Interviewer: The binder covers a mostly helical surface of a GatB/YqeY domain-containing protein from the Terrabacteria group, where hydrophobic and charged side chains mingle.

The target is: MSQIVETITSQWKDAMKSGDALRKETLSSLRAAIKKAEIDARTGIELDETARQVIIDKEAKKRRESIEEYTKANRIDLADKEKAELEIIAEFLPQQMNDDELLVIVRDSISEVGAASAKEMGKVMGVLVPKIAGRADGKKASNLVKELLSQ

The starting binder, an 81-residue minibinder, is: SKIRYLPKEEVQRFAALAIEAIINGKKVLPFLSKDDVDDFVEAAELAIMYYARYEKSKGKEGEKNYRQFLHFYDRGMKILQ

Predicted starting complex, target first:
């Protein structure tokens, strides 16, 4: 039984009773994203909590990108709505890795593979991705790997 | 409940594309919308995670991990259509 899904569902019900439309809609969006990931391949497999965290993190990333786009377009009204949604989504994410923690894991992954050059970046990422899923951005991590392998 | 094991060459080809999409995004998938690239990257990250778990697991746990890998592999391949 998913603790994350149970918490989201409970808060969704509370938001409906209290008339908090933004929270209700945001939590409904999270529920839909998790469900979509479960059914798109038509396998019927229930996700584990780490997979759910990855999905929720991607929903948060979508809001961060929208905030940037609306801010550039001087649509502060839309950017503020996205910020409010992001705050709600963030309640369901584990604490994100800080830069020092991520760097340690990146260095450990490079060492594990024995990588010496950027040609081996794919091997490093294959080991690294499972270690950071749901807690750090894969693109950000890849940039660190590339930087370290260029030294 | 028979597991559809992919040929090793297909897994390797998918993993290479998955890693490139995680790193370079739309540059390597220019025919997809931004949303579809994001969805593919999500599926790719999950597929890689479960395949790594599969390689480190045995028996029923291994079978469970491979089924999860297939789920996200299939999701990713559907997006590429």
């Amino acid at each position: 039984m998913s603790q994350i899904v149970e918490t989201i569902t409970s808060q969704w019900k509370d938001a409906m009773k209290s008339g908090d439309a933004l929270r209700k809609e945001t939590l409904s969006s999270l529920r839909a994203a998790i469900k979509k990931a479960e059914i798109d391949a038509r396998t019927g497999i229930e996700l584990d909590e780490t997979a759910r965290q990855v999905i929720i993190d991607k929903e948060a990333k979508k809001r961060r990108e929208s905030i940037e786009e609306y801010t550039k377009a001087n649509r502060i009204d839309l950017a503020d709505k996205e910020k409010a949604e992001l705050e709600i989504i963030a309640e369901f994410l584990p604490q994100q890795m800080n830069d020092d923690e991520l760097l340690v894991i990146v260095r450990d992954s490079i060492s594990e593979v024995g990588a010496a050059s950027a040609k081996e970046m794919g091997k490093v990422m294959g080991v690294l991705v499972p270690k950071i899923a749901g807690r750090a951005d894969g693109k950000k991590a890849s940039n660190l790997v590339k930087e370290l392998l260029s030294q | 409940s028979k597991i559809r094991y992919l040929p090793k060459e297909e897994v390797q080809r998918f993993a290479a594309l998955a890693i490139e999409a995680i790193i370079n995004g739309k540059k390597v998938l220019p025919f997809l919308s931004k949303d579809d690239v994001d969805d593919f990257v999500e599926a790719a990250e999950l597929a890689i995670m479960y395949y790594a778990r599969y390689e480190k697991s045995k028996g029923k746990e291994g079978e469970k991990n491979y089924r999860q890998f297939l789920h996200f592999y299939d999701r990713g391949m559907k997006i590429l259509q």

What are we judging its mutations by?

Designer: Every structure here, and every gain or loss in binding, is computed rather than measured. Each variant is compared with the baseline, the best design so far.

Interviewer: Would L46F/R67Y strengthen the binder's grip?

Designer: No, the predicted grip is far weaker. Leu46, on the binder's second helix, rests against target Ala51 and Val54, while Arg67 on its third only grazes target Ile45. The variant has no reliable placement. Phenylalanine may crowd the site, but either mutation could be responsible.

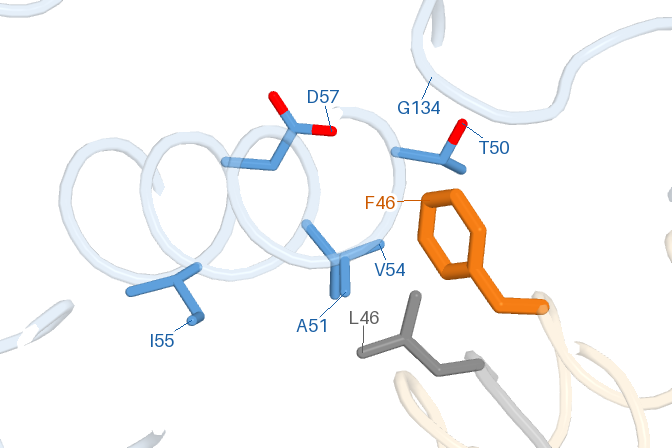
L46F near target Ala51, Val54 and Ile55, with the old side chain gray, the new one orange and target residues blue. Each close-up shows one of several predicted models, with close polar atoms joined by dashes; a bond that most other predictions lack is treated as absent in the text.

Interviewer: Does E42Q/E45P/K78Y sacrifice binding strength?

Designer: Yes, a great deal in the prediction, and no convincing complex emerges. In the baseline, binder Glu42 lies against target Ile55 and Lys58, Glu45 pairs with that lysine, and Lys78 has no steady partner. Losing two acids and putting proline inside a helix could both hurt.

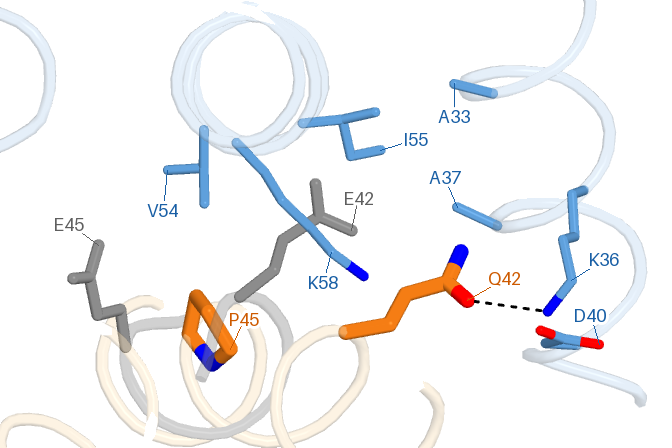
E42Q/E45P near target Val54, Ile55 and Lys58.

Interviewer: With I19M, would the binder hold on more firmly?

Designer: No, less firmly, as modelled. On the first helix, methionine keeps isoleucine's contact with target Met125 and adds Met121. However, binder Ile23 loses Met121 and its backbone hydrogen bond to target Lys139. Contacts also form elsewhere, so the cause is unclear.

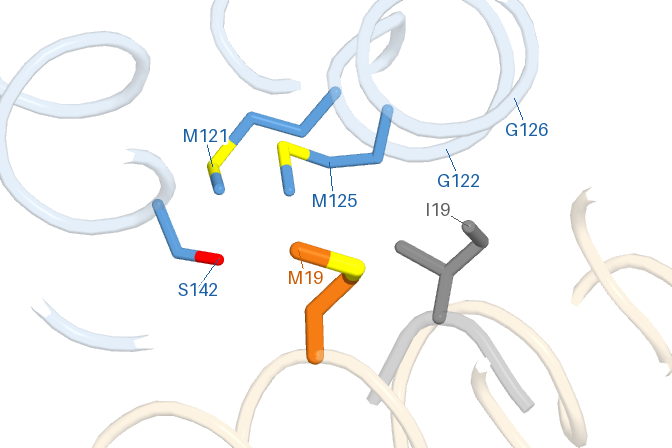
I19M near target Met121 and Met125.

Interviewer: Does D38Y strengthen the hold?

Designer: Yes, predicted binding improves. Binder Asp38, on the second helix, sits near the like charge of target Glu65. Tyrosine packs against target Lys62 and Glu65 and hydrogen-bonds to the latter, probably turning repulsion into attraction. Binder Lys34 also pairs with target Glu69, though Ile23 loses its Met121 and Lys139 contacts. This becomes the baseline.

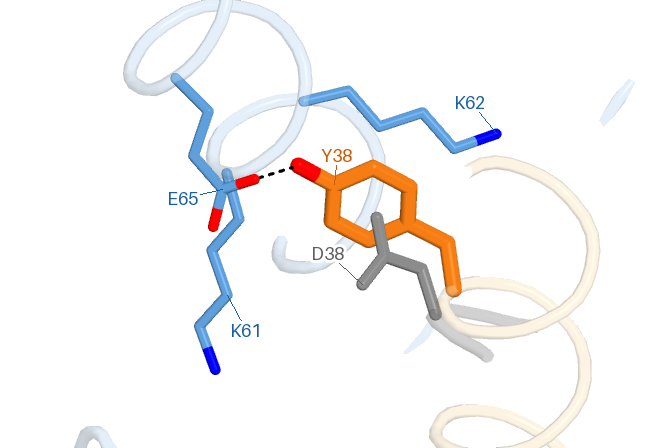
D38Y near target Lys61, Lys62 and Glu65.

Interviewer: Does R53G reduce how well the binder holds on?

Designer: Yes, the computed hold drops sharply. Binder Arg53 forms a salt bridge with Asp48 in a target loop, which glycine cannot supply. The binder shifts, losing other contacts, including Glu45's bridge to target Lys58. Arginine probably anchors this end of the helix, which glycine may also loosen.

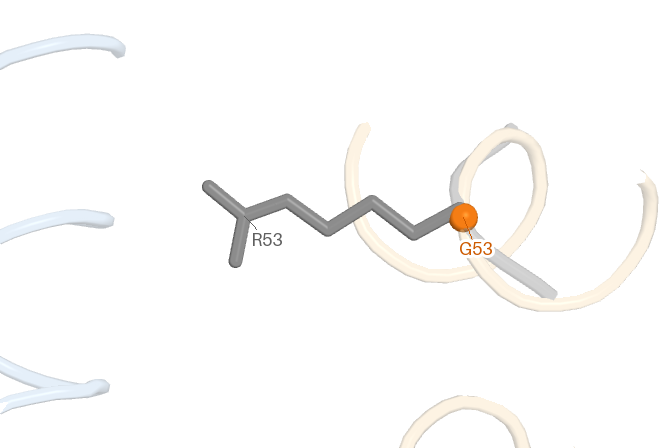
R53G, with the old binder laid onto the new pose and no target residue near enough to draw.

Interviewer: Would K34R/I48L tighten the grip?

Designer: Yes, the modelled grip is tighter, and both mutations are carried forward. Arginine keeps the bridge to target Glu69. Binder position 48 trades packing on target Val129 and Pro130 for light contact with Gly122, Met125 and Gly126. Meanwhile, binder Ile19 gains target Met121 and Gly122, and Tyr38 gains Lys58. The binder may settle better overall, but neither mutation can be credited alone.

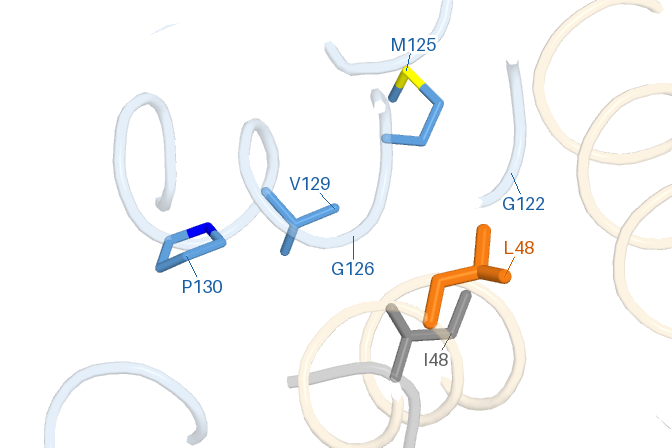
I48L near target Gly122, Met125, Gly126, Val129 and Pro130.

Interviewer: Does D35S cost binding strength?

Designer: Yes, the predicted cost is large. Binder Asp35 only brushes target Lys62, serine has no steady partner, and binder Ile19 loses target Met121 and Gly122. So light a contact hardly explains the loss, though a negative charge may matter near that lysine.

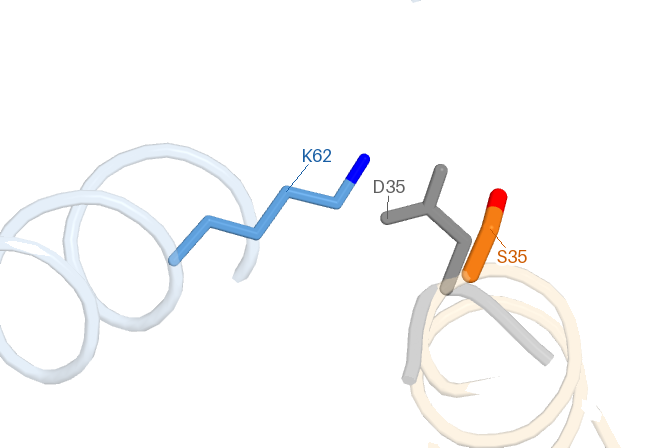
D35S near target Lys62.

Interviewer: Would D39E/E45R/R53K give a firmer hold?

Designer: No, a much looser one is expected. Binder position 39 still bridges to target Lys36 and Lys58, and position 53 to Asp48. Arg45 leaves target Val129 for Val54 and a bridge to Asp57, while binder Met49 also loses Val129. Salt bridges may not compensate for lost hydrophobic contact, but the three effects are inseparable.

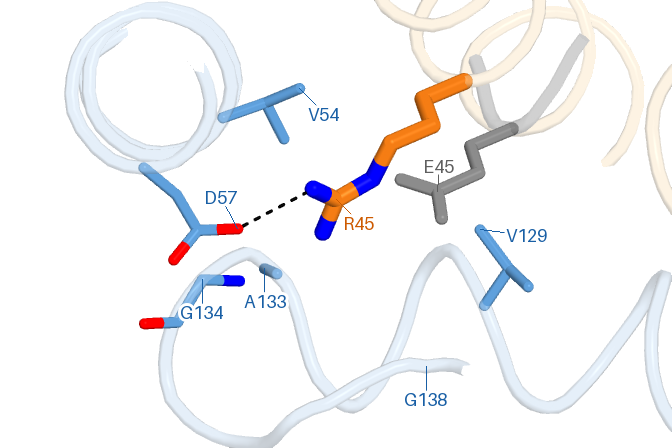
E45R near target Val54, Asp57 and Val129.

Interviewer: Does I19V strengthen binding?

Designer: No, computed binding gets weaker. Binder Ile19 reaches target Met121, Gly122 and Met125, whereas valine, a carbon shorter, reaches only Met125. It probably covers this patch less well in this baseline.

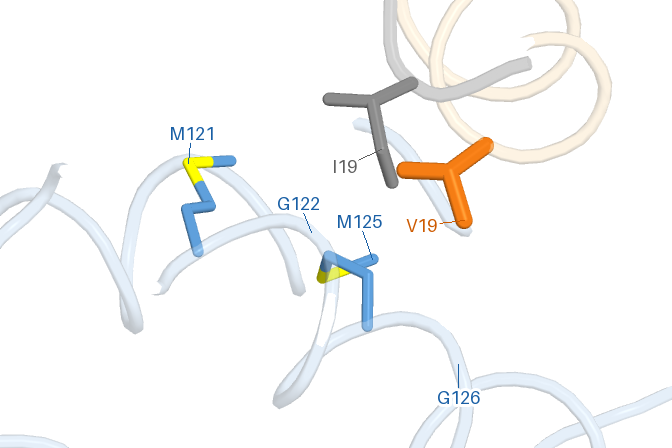
I19V near target Met121, Gly122 and Met125.

Interviewer: Does R53K/K56Q/H71Y reduce the hold?

Designer: Yes, greatly, according to the prediction. Binder Lys53 retains the bridge to target Asp48, but neutral Gln56 loses the one to Glu112. Position 71, on the third helix, goes from grazing target Ala37 to packing on Ile39. The lost charge pair is one plausible cause among several.

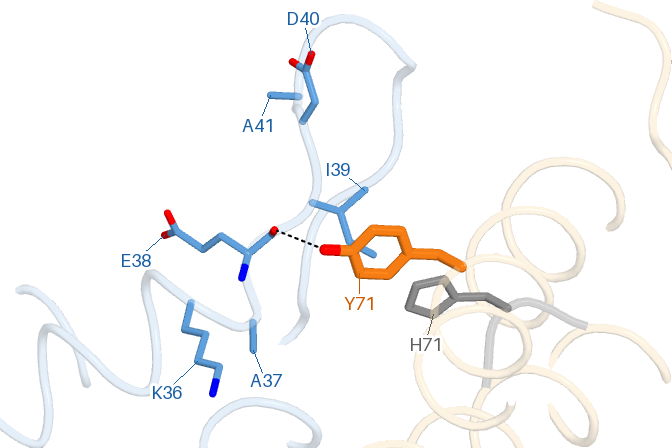
H71Y near target Ala37 and Ile39.

Interviewer: Would E42M/E55N/Q68M improve the grip?

Designer: No, the modelled grip weakens. Binder Met42 still packs on target Ile55 and Lys58 but cannot form the salt bridge. Asn55 loses a faint contact with target Lys123. Met68 keeps target Ile45 and adds Leu47, but drops a hydrogen bond to the Glu46 backbone. The extra packing may not repay those polar losses.

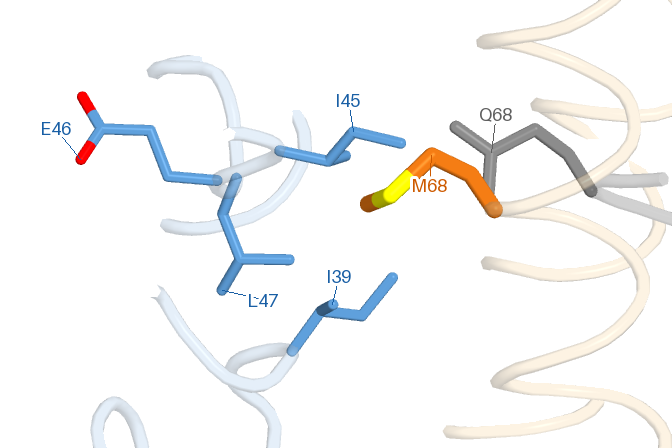
Q68M near target Ile45, Glu46 and Leu47.

Interviewer: Does R34Y/K56Y/H71Q sacrifice strength?

Designer: Yes, predicted strength falls steeply, and the binder's position becomes uncertain. Binder Arg34 and Lys56 bridge to target Glu69 and Glu112, while His71 just skims Ala37. Tyrosines cannot replace those charges, so the second helix may lose a tether at each end.

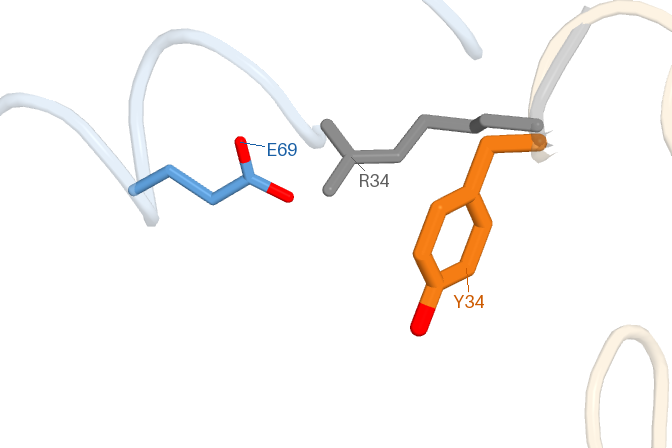
R34Y near target Glu69, with the variant laid onto the earlier design's pose.

Interviewer: With I19V/F31H/E45M, would the binder hold more firmly?

Designer: Yes, more firmly, as computed, making this the baseline. Of its three target partners, binder position 19 keeps only Met121. Loop position 31 has no steady partner before or after. Met45 packs on target Val129 as glutamate did, arguably a better match for that nonpolar neighbor. Binder Asp35 gains a bridge to target Lys62 and Phe72 gains Ala37, while Gln68 loses its hydrogen bond. Since I19V alone fares worse, the benefit presumably comes from the other mutations or the combination.

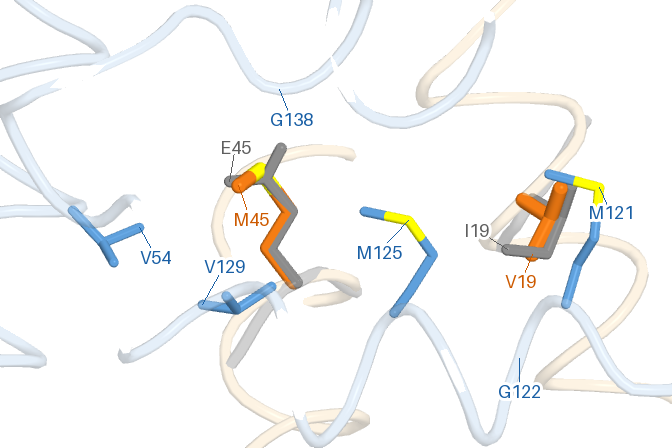
I19V/E45M near target Met121, Met125 and Val129.

Interviewer: Does I23S/M45L/H71W strengthen the hold?

Designer: No, the expected hold is far weaker, with no dependable pose. Binder Ile23 rests on target Ser142 and Met45 on Val129, while His71 packs on Ile39 and hydrogen-bonds to the Ala37 backbone. Serine offers less packing surface and tryptophan may be too bulky, but no single cause can be picked out.

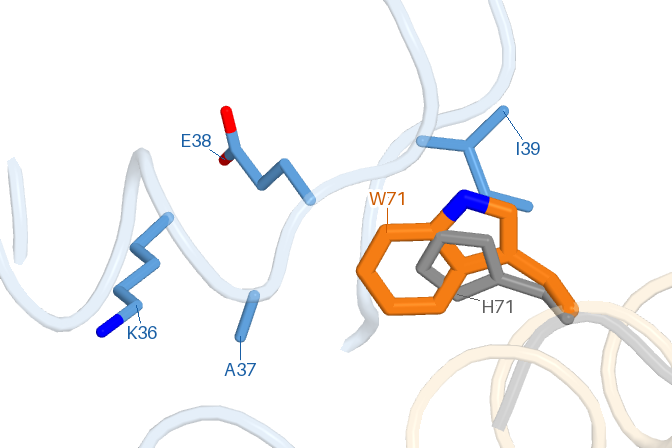
H71W near target Ala37 and Ile39, with the variant laid onto the earlier design's pose.

Interviewer: Does L46V reduce the hold?

Designer: Yes, the modelled hold is reduced. Binder Leu46 spans target Ala51, Val54 and Ile55, and valine misses Ile55. Despite new contacts elsewhere, leucine's reach seems to matter, and it also suits a helix better.

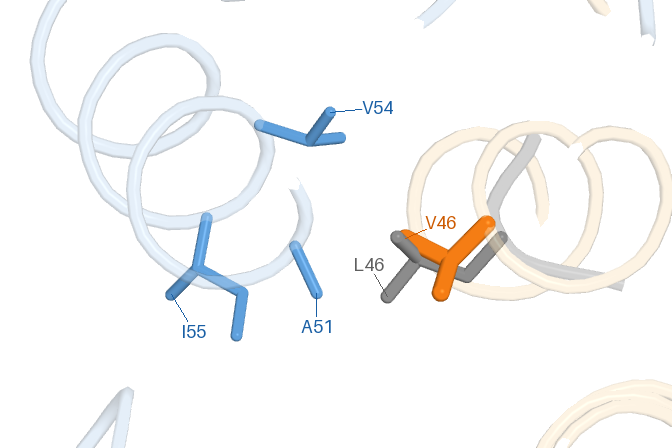
L46V near target Ala51, Val54 and Ile55.

Interviewer: Would R34Y/L46A/A52G strengthen the grip?

Designer: No, the predicted grip is much weaker, and no trustworthy arrangement appears. The mutations remove the charge facing target Glu69, most of the side chain on target Ala51, Val54 and Ile55, and the methyl against target Gly126. Any of these could contribute.

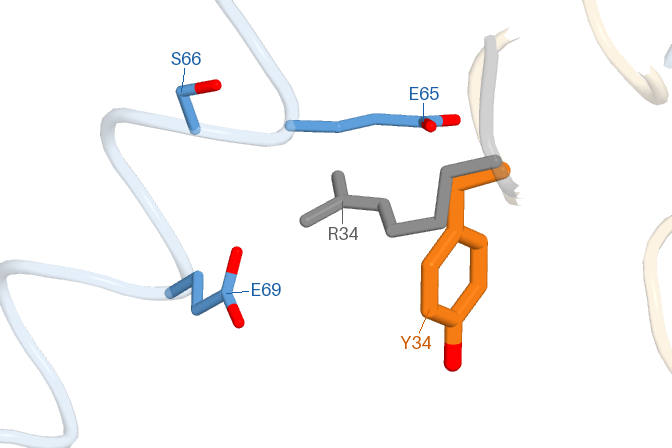
R34Y near target Glu65 and Glu69, with the variant laid onto the earlier design's pose.

Interviewer: Which design comes out best?

Designer: The one carrying I19V/F31H/K34R/D38Y/E45M/I48L. It is predicted to bind far better than the start, with a confidently modelled interface.

Its sequence is: SKIRYLPKEEVQRFAALAVEAIINGKKVLPHLSRDDVYDFVEAAMLALMYYARYEKSKGKEGEKNYRQFLHFYDRGMKILQ

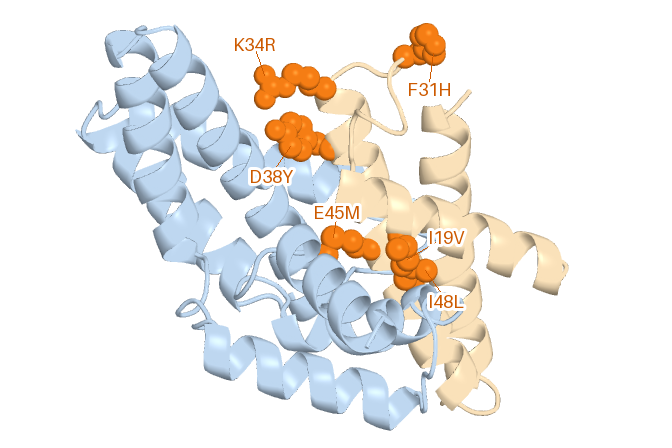
The final complex, with the target pale blue, the binder pale orange and side chains that differ from the start as orange spheres.

Interviewer: So what does this target want from a binder?

Designer: The predictions favor a second helix with a nonpolar middle and matched charges on either side. Single mutations give the clearest evidence: tyrosine at binder position 38 against target Lys62 and Glu65, aspartate at 35 near Lys62, leucine at 46 on Ala51, Val54 and Ile55, and arginine at 53 facing Asp48.

With less certainty, they favor positive charges at binder 34 and 56 for target Glu69 and Glu112, acids at 39 and 42 for Lys58, and methionines at 45 and 49 over Val129. At the flanks, the best design sets Val19 and Ile23 on target Met121 and Ser142, and Gln68, His71 and Phe72 on the stretch from Ala37 to Leu47.

They argue against an acid beside target Glu65, shortening binder Leu46, stripping away paired charges, and putting glycine or proline in the second helix.